Researcher: The target is ribosomal RNA small subunit methyltransferase G from an Actinomycetes bacterium.

Target sequence: MPGAMHELPMTGSPMSEQLFWCLREAQRTGSVGSGALEDHLEQAAGYFASGGPPGGVCVDLGSGGGLPALPLALAYPTTSWTLVEAWERRAALLRRFVRLLELTGRVSVVHDRAERAARGSLRGAADVVTARSFGPAAVTLECAAPLVRVGGHIVLSVREAEAPWPIDQLEQLGLGAGTDWQAGRFHYRCVESLAQCPEKYPRRPGQAEKAPLF

Starting minibinder: MTEEEYDAEKDANFAVMQALFKILRLAGGDKAKFEEIKNSEVSYLKEEGYPEEVIERVRSTDFEEALRRR

Computed backbone of the complex, before any changes:
């Protein structure tokens, strides 16, 4: 995924103070974890550090307080985003953030489970799917693979020394082997969609958790 | 608090902050421009039918307070 890395909105950007304000609100309500907001922003920036797309259709799964999607949407103004969030209050808060950040023209929020969202117009539509703390890797990949177009990418945050994901199960979802990078102290893995995800995926809500592919 | 009261409180707070951030951005650090732009924004909010609570909270926020809130 070649492309220019854009600076995240920081001090001096017209939207940086609005973004910090939104993220503080998300922390206060529990949508974003404790810790320095600068660290959360650094982690978000790293998703596209290995040549993220300067443009494209992006989907963020389980967006919560809007990480990594909202900082990336601001840093990459040619991207459009759909933020998928299953919790009503979190989805409502995200819509308020999108309005305050003046992103309503290119960021939308879908209040639904990822599995149901993948059975509609989002299926096969994304150039990039992102997720942070969505669930175990197998669950996350089963939900993300149906959303990404052939030739598109899924980018996940991973732990340092995350074990390779099993290639047979990645291929079962139409995905290739993972490519890793590090930005600061944060680690990421990207998989490319090499073939259309089979229509049986994602399975009904709850199935990936009960019987994960790996 | 009811879900409606929670939502109304959040909507009002976000509307006020959205207005204040817009005024600060356009004013570019100039206190006199802040007041001029705030007067224009208050007129816009009235024309658009925002709740009087939101309008008054924007009107009553001076430059120094707006800076503290961001």
């Amino acid at each position: 995924m070649p492309g220019a890395m854009h600076e995240l909105p920081m001090t001096g950007s017209p939207m940086s103070e609005q973004l910090f304000w939104c993220l503080r609100e998300a922390q206060r309500t529990g949508s974003v974890g404790s810790g320095a907001l600068e660290d959360h922003l650094e982690q978000a920036a790293g998703y596209f550090a290995s040549g993220g797309p300067p443009g494209g259709v992006c989907v963020d799964l389980g967006s919560g307080g809007g990480l990594p999607a909202l900082p990336l949407a601001l840093a990459y103004p040619t991207t459009s985003w759909t933020l998928v969030e299953a919790w009503e209050r979190r989805a409502a808060l995200l819509r308020r953030f999108v309005r305050l950040l003046e992103l309503t023209g290119r960021v939308s929020v879908v209040h639904d489970r990822a599995e149901r969202a993948a059975r509609g117009s989002l299926r096969g539509a994304a150039d990039v799917v992102t997720a942070r703390s969505f669930g175990p890797a197998a669950v996350t990949l089963e939900c993300a693979a149906p959303l990404v177009r052939v030739g598109g990418h899924i980018v996940l945050s991973v732990r340092e020394a995350e074990a390779p994901w099993p290639i047979d199960q990645l291929e079962q979802l139409g995905l290739g082997a993972g490519t890793d990078w590090q930005a600061g102290r944060f680690h990421y893995r990207c998989v490319e969609s090499l073939a259309q995800c089979p229509e049986k995926y994602p399975r009904r809500p709850g199935q990936a958790e009960k019987a994960p592919l790996f | 608090m009811t879900e409606e009261e929670y939502d109304a409180e959040k909507d009002a707070n976000f509307a006020v902050m959205q207005a204040l951030f817009k005024i600060l951005r356009l004013a570019g650090g100039d206190k006199a421009k802040f007041e001029e732009i705030k007067n224009s924004e208050v007129s816009y909010l009235k024309e658009e039918g925002y709740p009087e609570e939101v309008i008054e909270r924007v009107r009553s926020t001076d430059f120094e307070e707006a800076l503290r809130r961001r």

Modeller: All the structures and outcomes here are computed predictions, not experimental results.

Researcher: Binder R25, in helix 1, forms a salt bridge with target E102. Following R25Q, how does binding compare with the starting design?

Modeller: It is predicted to be far worse, with no reliable bound pose. Glutamine is shorter and neutral, so the lost charge pair is the likely cause.

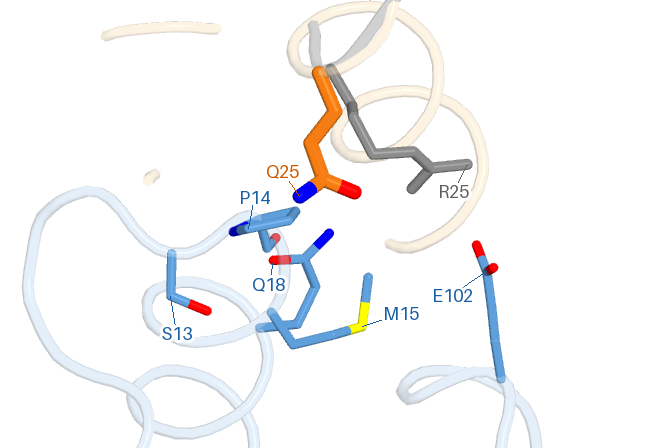
R25Q on the earlier pose near target Q18 and E102, with the old side chain gray, the new one orange and target residues blue. The close-ups each come from a single predicted structure, whose polar contacts are dashed; the text follows the consensus of the predictions, so the two can differ.

Researcher: Binder F14, also in helix 1, lies against target W21, E25, L93, R96, F97 and L100. Is the F14L, R25Y mutant a worse binder?

Modeller: Yes, much worse in the prediction, and its placement is uncertain. Leucine may underfill that largely hydrophobic patch and tyrosine lacks arginine's charge, but the effects can't be separated.

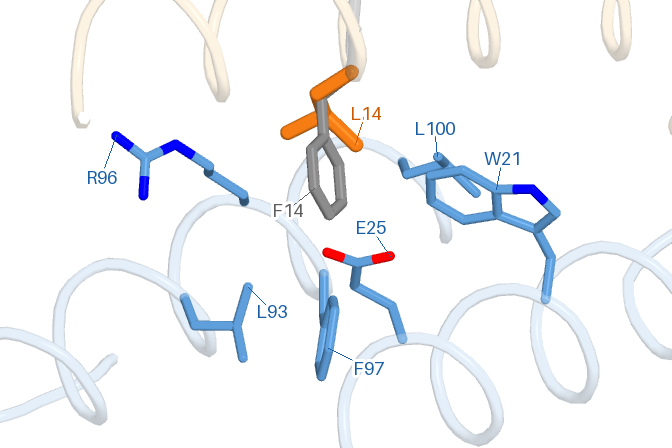
F14L on the earlier pose, among target W21, L93, F97 and L100.

Researcher: Binder K10 pairs with target E25, rests on R96 and sits near the like-charged R28. Binder Q18 hydrogen-bonds to target R99's backbone and touches L100. What's the outcome of K10W with Q18W?

Modeller: A large reduction in predicted binding, with no dependable pose. The bulky rings may crowd the interface while removing polar pairings.

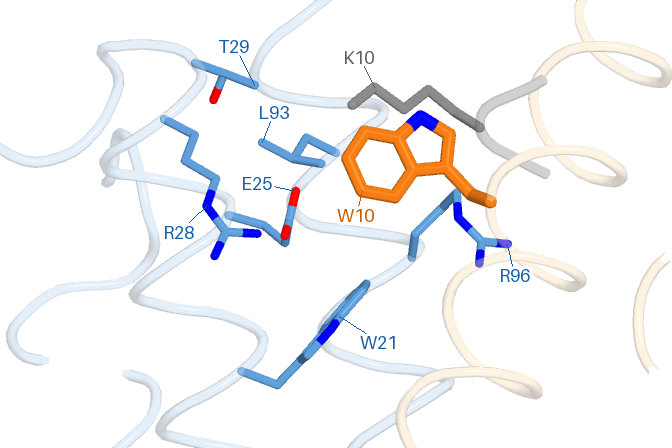
K10W near target E25, R28 and R96.

Researcher: Binder L26, in helix 1, makes no lasting target contact. Is L26A favourable or unfavourable?

Modeller: Favourable, as modelled, so it becomes the current lead. Alanine makes no steady contact either, so the interface doesn't explain the gain.

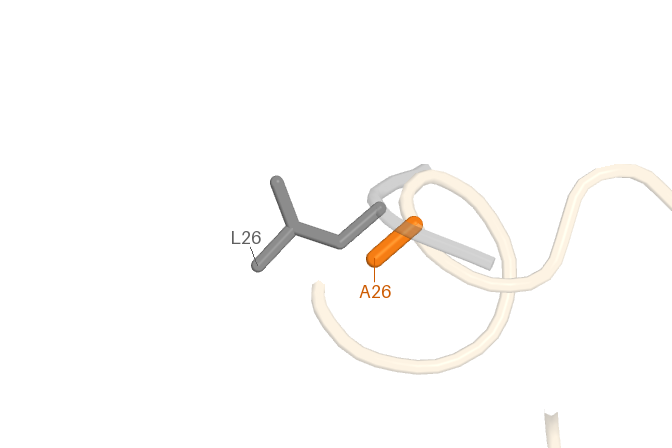
L26A, with no target residue close enough to show.

Researcher: Binder D11 forms a salt bridge with target R96. Does D11Q cost us anything?

Modeller: Yes, a great deal of predicted binding, and no clear pose emerges. R96 probably needs a negative partner here, which a neutral amide can't supply.

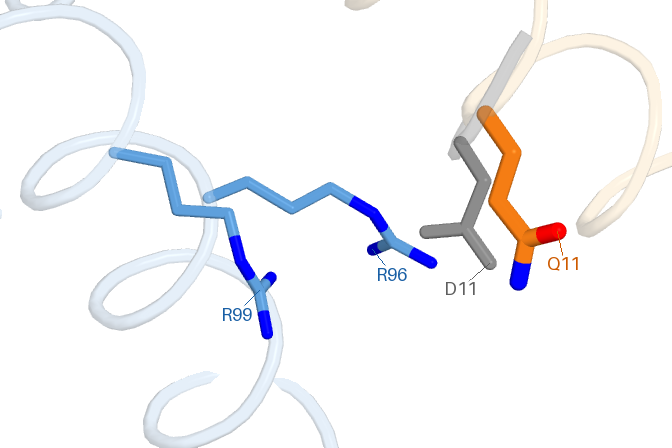
D11Q near target R96 and R99.

Researcher: Binder Q18 bonds to target R99's backbone, while K31 in helix 2 has no steady contact. Does the Q18E, K31S mutant bind more tightly than the current lead?

Modeller: No, it is expected to bind far less tightly. E18 packs and forms a salt bridge with R99, and S31 stays out of contact. However, the bond to R99's backbone goes, as does binder D7's backbone hydrogen bond with target R96. The new charge pair may not repay those losses, though K31S could also contribute.

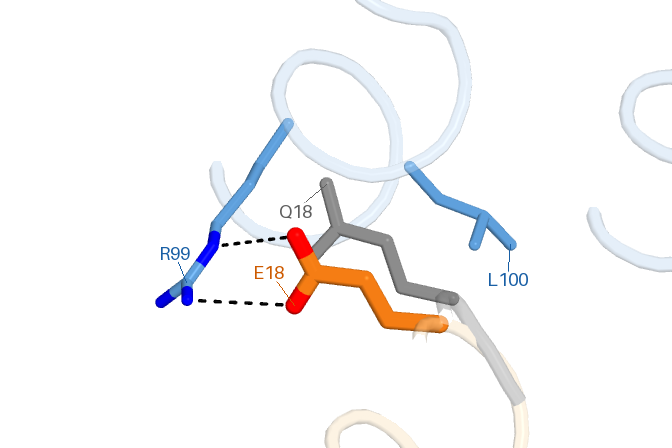
Q18E beside target R99 and L100.

Researcher: Following K10D, which replaces the lysine paired with target E25, how does binding compare?

Modeller: It is computed to be far worse. D10 lies against target R96 and pairs with it, but the E25 bridge disappears, and so does binder D7's bridge to R96. The new acid probably competes for an arginine that already has partners.

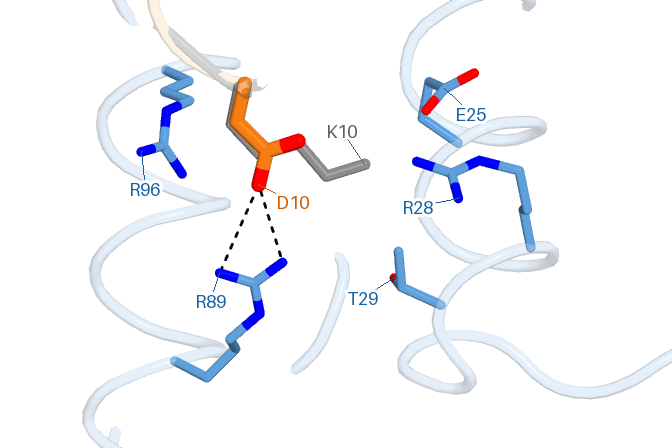
K10D near target E25, R28 and R96.

Researcher: Binder F21, in helix 1, contacts target E17, Q18, W21 and L100. Binder E53, in helix 3, has no regular contact. Is F21A with E53S worse than the current lead?

Modeller: Yes, far worse by prediction, with no trustworthy pose. Removing the ring plausibly leaves a gap, although this mutant doesn't isolate that change.

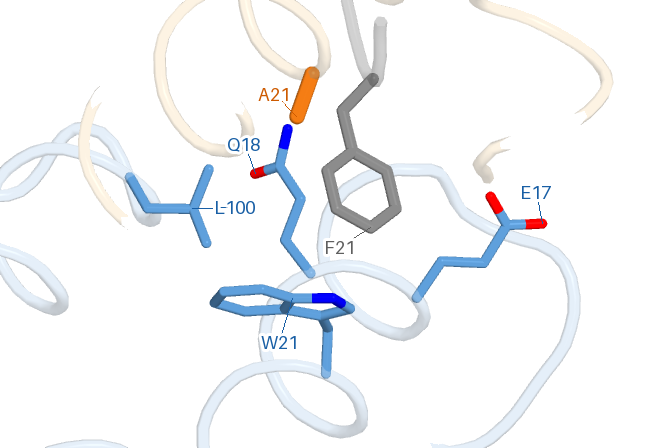
F21A near target E17, Q18, W21 and L100.

Researcher: Binder N13, in helix 1, has no persistent target contact. What's the outcome of N13E?

Modeller: A predicted improvement, and it joins L26A in the current lead. E13 sits near target E25, a like charge, which doesn't account for the gain. It might steady its own helix instead.

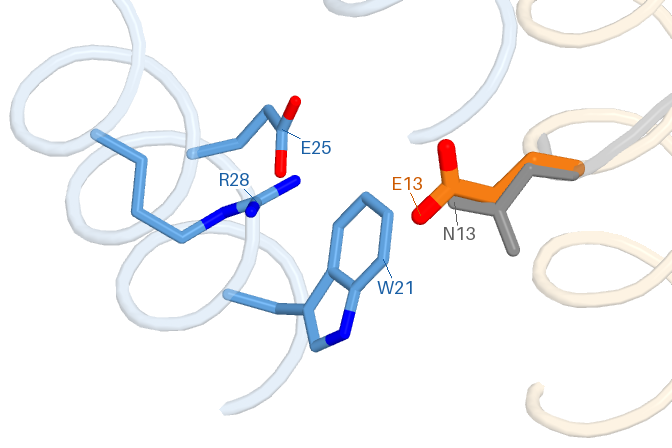
N13E near target W21, E25 and R28.

Researcher: Binder Y6, early in helix 1, leans on target R89. Is Y6P favourable?

Modeller: It is strongly unfavourable in the model. P6 loses that contact, and binder E3 loses its salt bridge to R89. Proline lacks a backbone NH and may distort the helix, besides removing the aromatic surface.

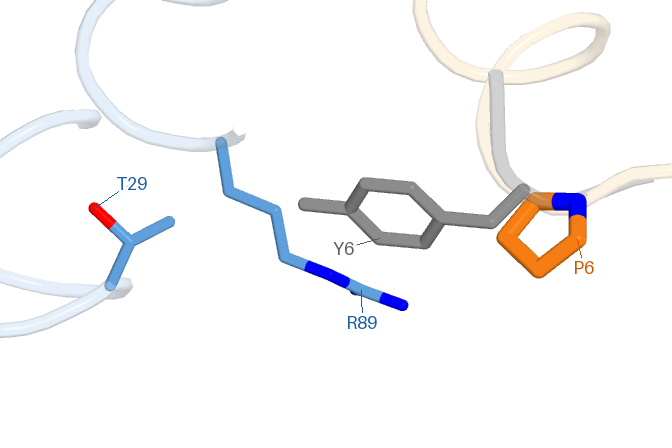
Y6P near target T29 and R89.

Researcher: Does K10Y with Q18W cost us anything, replacing the binder's partners for target E25 and the R99 backbone?

Modeller: Yes, predicted binding falls sharply and the pose is unresolved. Bulk or lost polar contacts could be responsible. Since both double-aromatic mutants contain Q18W, they say little about rings at position 10 alone.

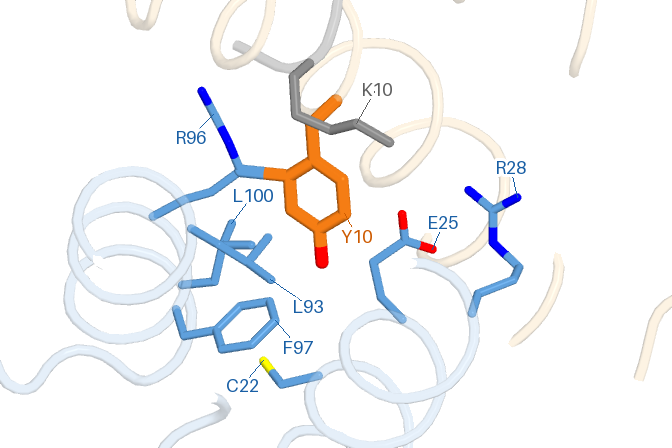
K10Y near target E25, R28, L93 and R96.

Researcher: Binder A12, in helix 1, has no stable contact. Does A12K bind more tightly?

Modeller: No, about as tightly in the prediction, so it isn't kept. Lysine finds no steady partner either, suggesting this position faces away from the target.

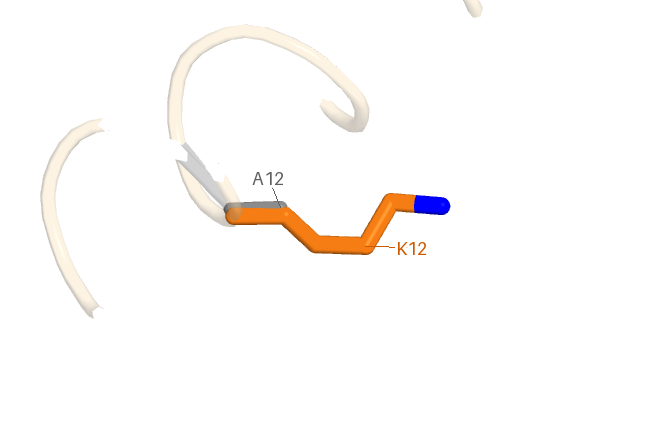
A12K, with no target residue within drawing range.

Researcher: Binder F21 sits against target E17, Q18, W21 and L100. The terminal R70 packs and pairs with target E17 and has a backbone hydrogen bond with R24. Following F21L and R70Y, how does binding compare?

Modeller: It is modelled as far worse. L21 keeps only E17, which Y70 merely grazes. The binder shifts: Y6 leaves target R89 for E25 and R28, K10 comes off R96, and E13 moves away from E25. Either mutation could have loosened the original seating.

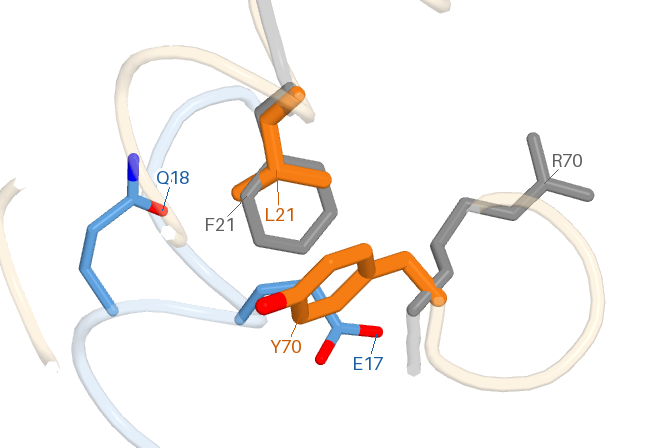
F21L and R70Y near target E17 and Q18, with the old binder laid onto the new pose.

Researcher: Binder K10 bridges to target E25 and lies on R96, and R69 in helix 4 has a backbone hydrogen bond with target W21. Is K10L with R69E worse?

Modeller: Yes, predicted binding is worse, though not drastically. L10 keeps the R96 packing without the salt bridge, E69 only brushes target W21 and R24, and binder E13 is no longer near E25. Leucine may mimic lysine's hydrocarbon stem, but either lost polar contact could explain the decline.

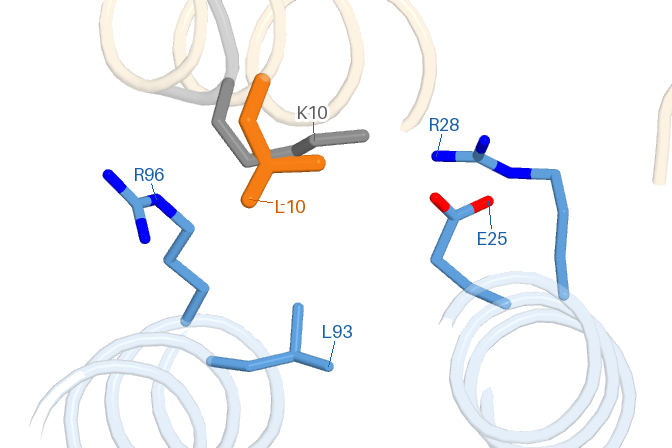
K10L near target E25, R28, L93 and R96.

Researcher: Binder M17, in helix 1, rests against target W21. What's the outcome of M17L?

Modeller: A large computed reduction. L17 still touches W21, while the distant bridge from binder E3 to target R89 is lost. The contacts don't readily explain this, though flexible methionine may fit the ring better than branched leucine.

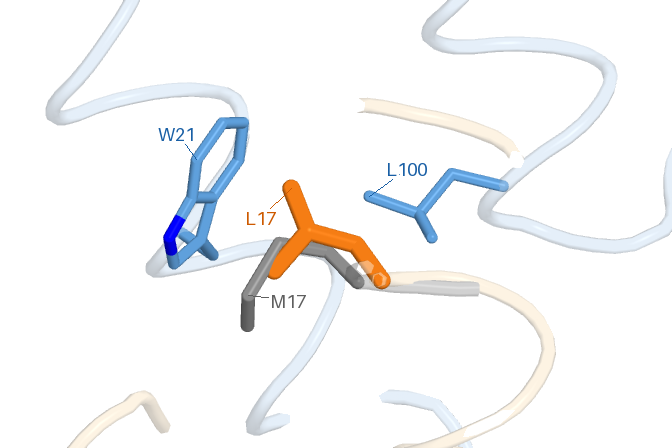
M17L beside target W21 and L100.

Researcher: Is K10E with M17F favourable, changing the binder residues that meet target E25 and W21?

Modeller: It is predicted to be very unfavourable, without a convincing pose. Glutamate could repel E25, and rigid phenylalanine could fit poorly against W21. Neither can be singled out.

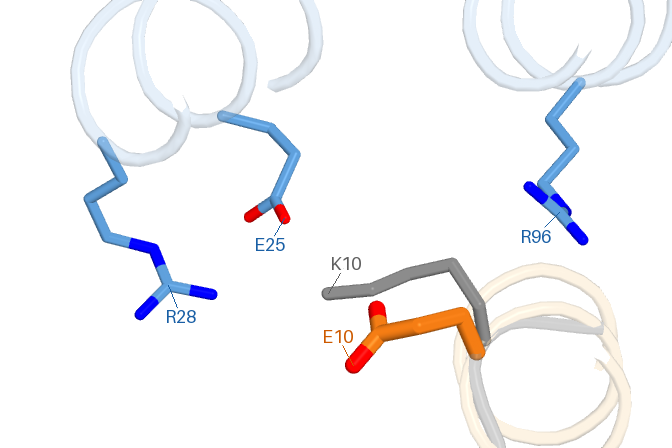
K10E on the earlier pose, near target E25, R28 and R96.

Researcher: Binder Q18 bonds to target R99's backbone and touches L100, while binder E53 has no steady contact. Does Q18I with E53S cost us anything?

Modeller: No, it gains predicted binding, and both mutations enter the current lead. I18 gives up the hydrogen bond and packs against R99 and L100, while S53 stays clear of the target. Compact hydrophobic packing may repay that bond better than glutamate's charge did, though E53S could share the credit.

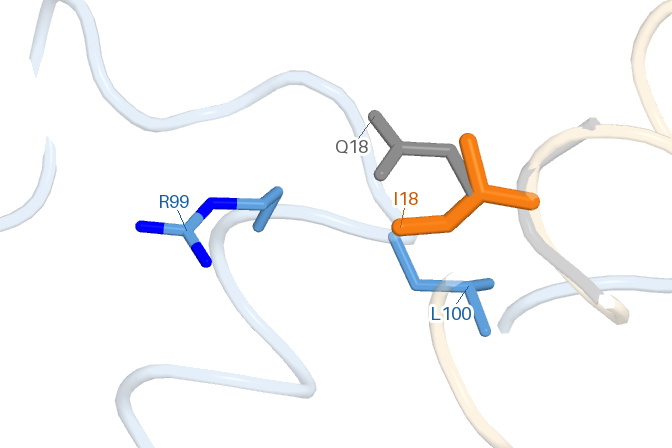
Q18I beside target R99 and L100.

Researcher: Binder F14 touches target W21, L93, R96, F97 and L100, and binder R25 pairs with E102. Does F14L with R25F bind more tightly?

Modeller: No, far less tightly by prediction, with no well-defined pose. Losing R25's charge may be enough, as R25Q suggests, so the cost of F14L alone remains unknown.

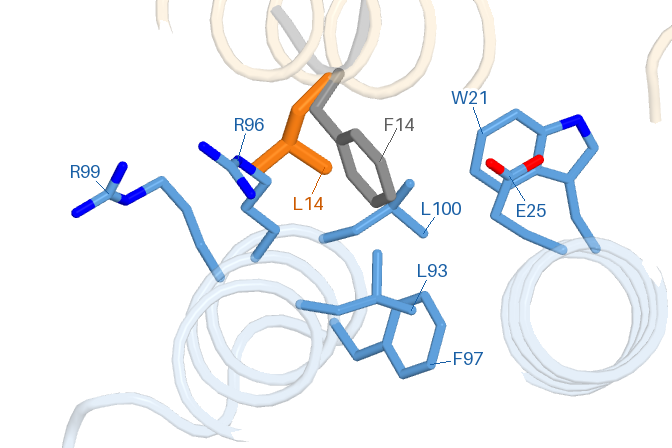
F14L on the earlier pose, among target W21, L93, R96, F97 and L100.

Researcher: Which design is best overall?

Modeller: The one carrying N13E, Q18I, L26A and E53S. It is predicted to bind far better than the start, with a confidently modelled interface.

Final sequence: MTEEEYDAEKDAEFAVMIALFKILRAAGGDKAKFEEIKNSEVSYLKEEGYPESVIERVRSTDFEEALRRR

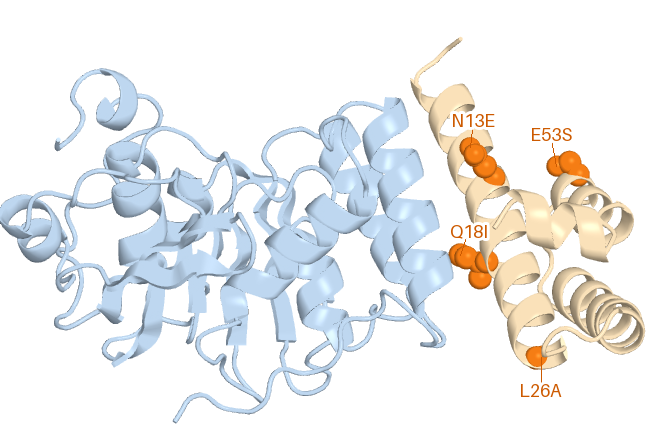
The final complex, with the target pale blue, the binder pale orange and the changed side chains as orange spheres.

Researcher: So what does this target want from a binder?

Modeller: The predictions favour an interface carried by helix 1, with a hydrophobic centre around target W21, L93, F97 and L100. Binder F14 and F21 supply rings, M17 a flexible chain and I18 compact packing, although the support for F14, F21 and I18 comes from paired mutations.

Around that centre, they favour complementary charges: binder D7 and D11 for target R96, K10 for E25, R25 for E102, and E3, backed by aromatic Y6, for R89. Binder R69 and R70 add contacts with target W21, E17 and R24.

They disfavour neutralising D11 or R25, acids at position 10, proline at 6, and leucine at 17. Tryptophan or glutamate at 18 also fares poorly, though only seen alongside other mutations. An added salt bridge is no guarantee of a gain, while positions at or beyond the interface's edge, such as 13 and 26, can improve predicted binding.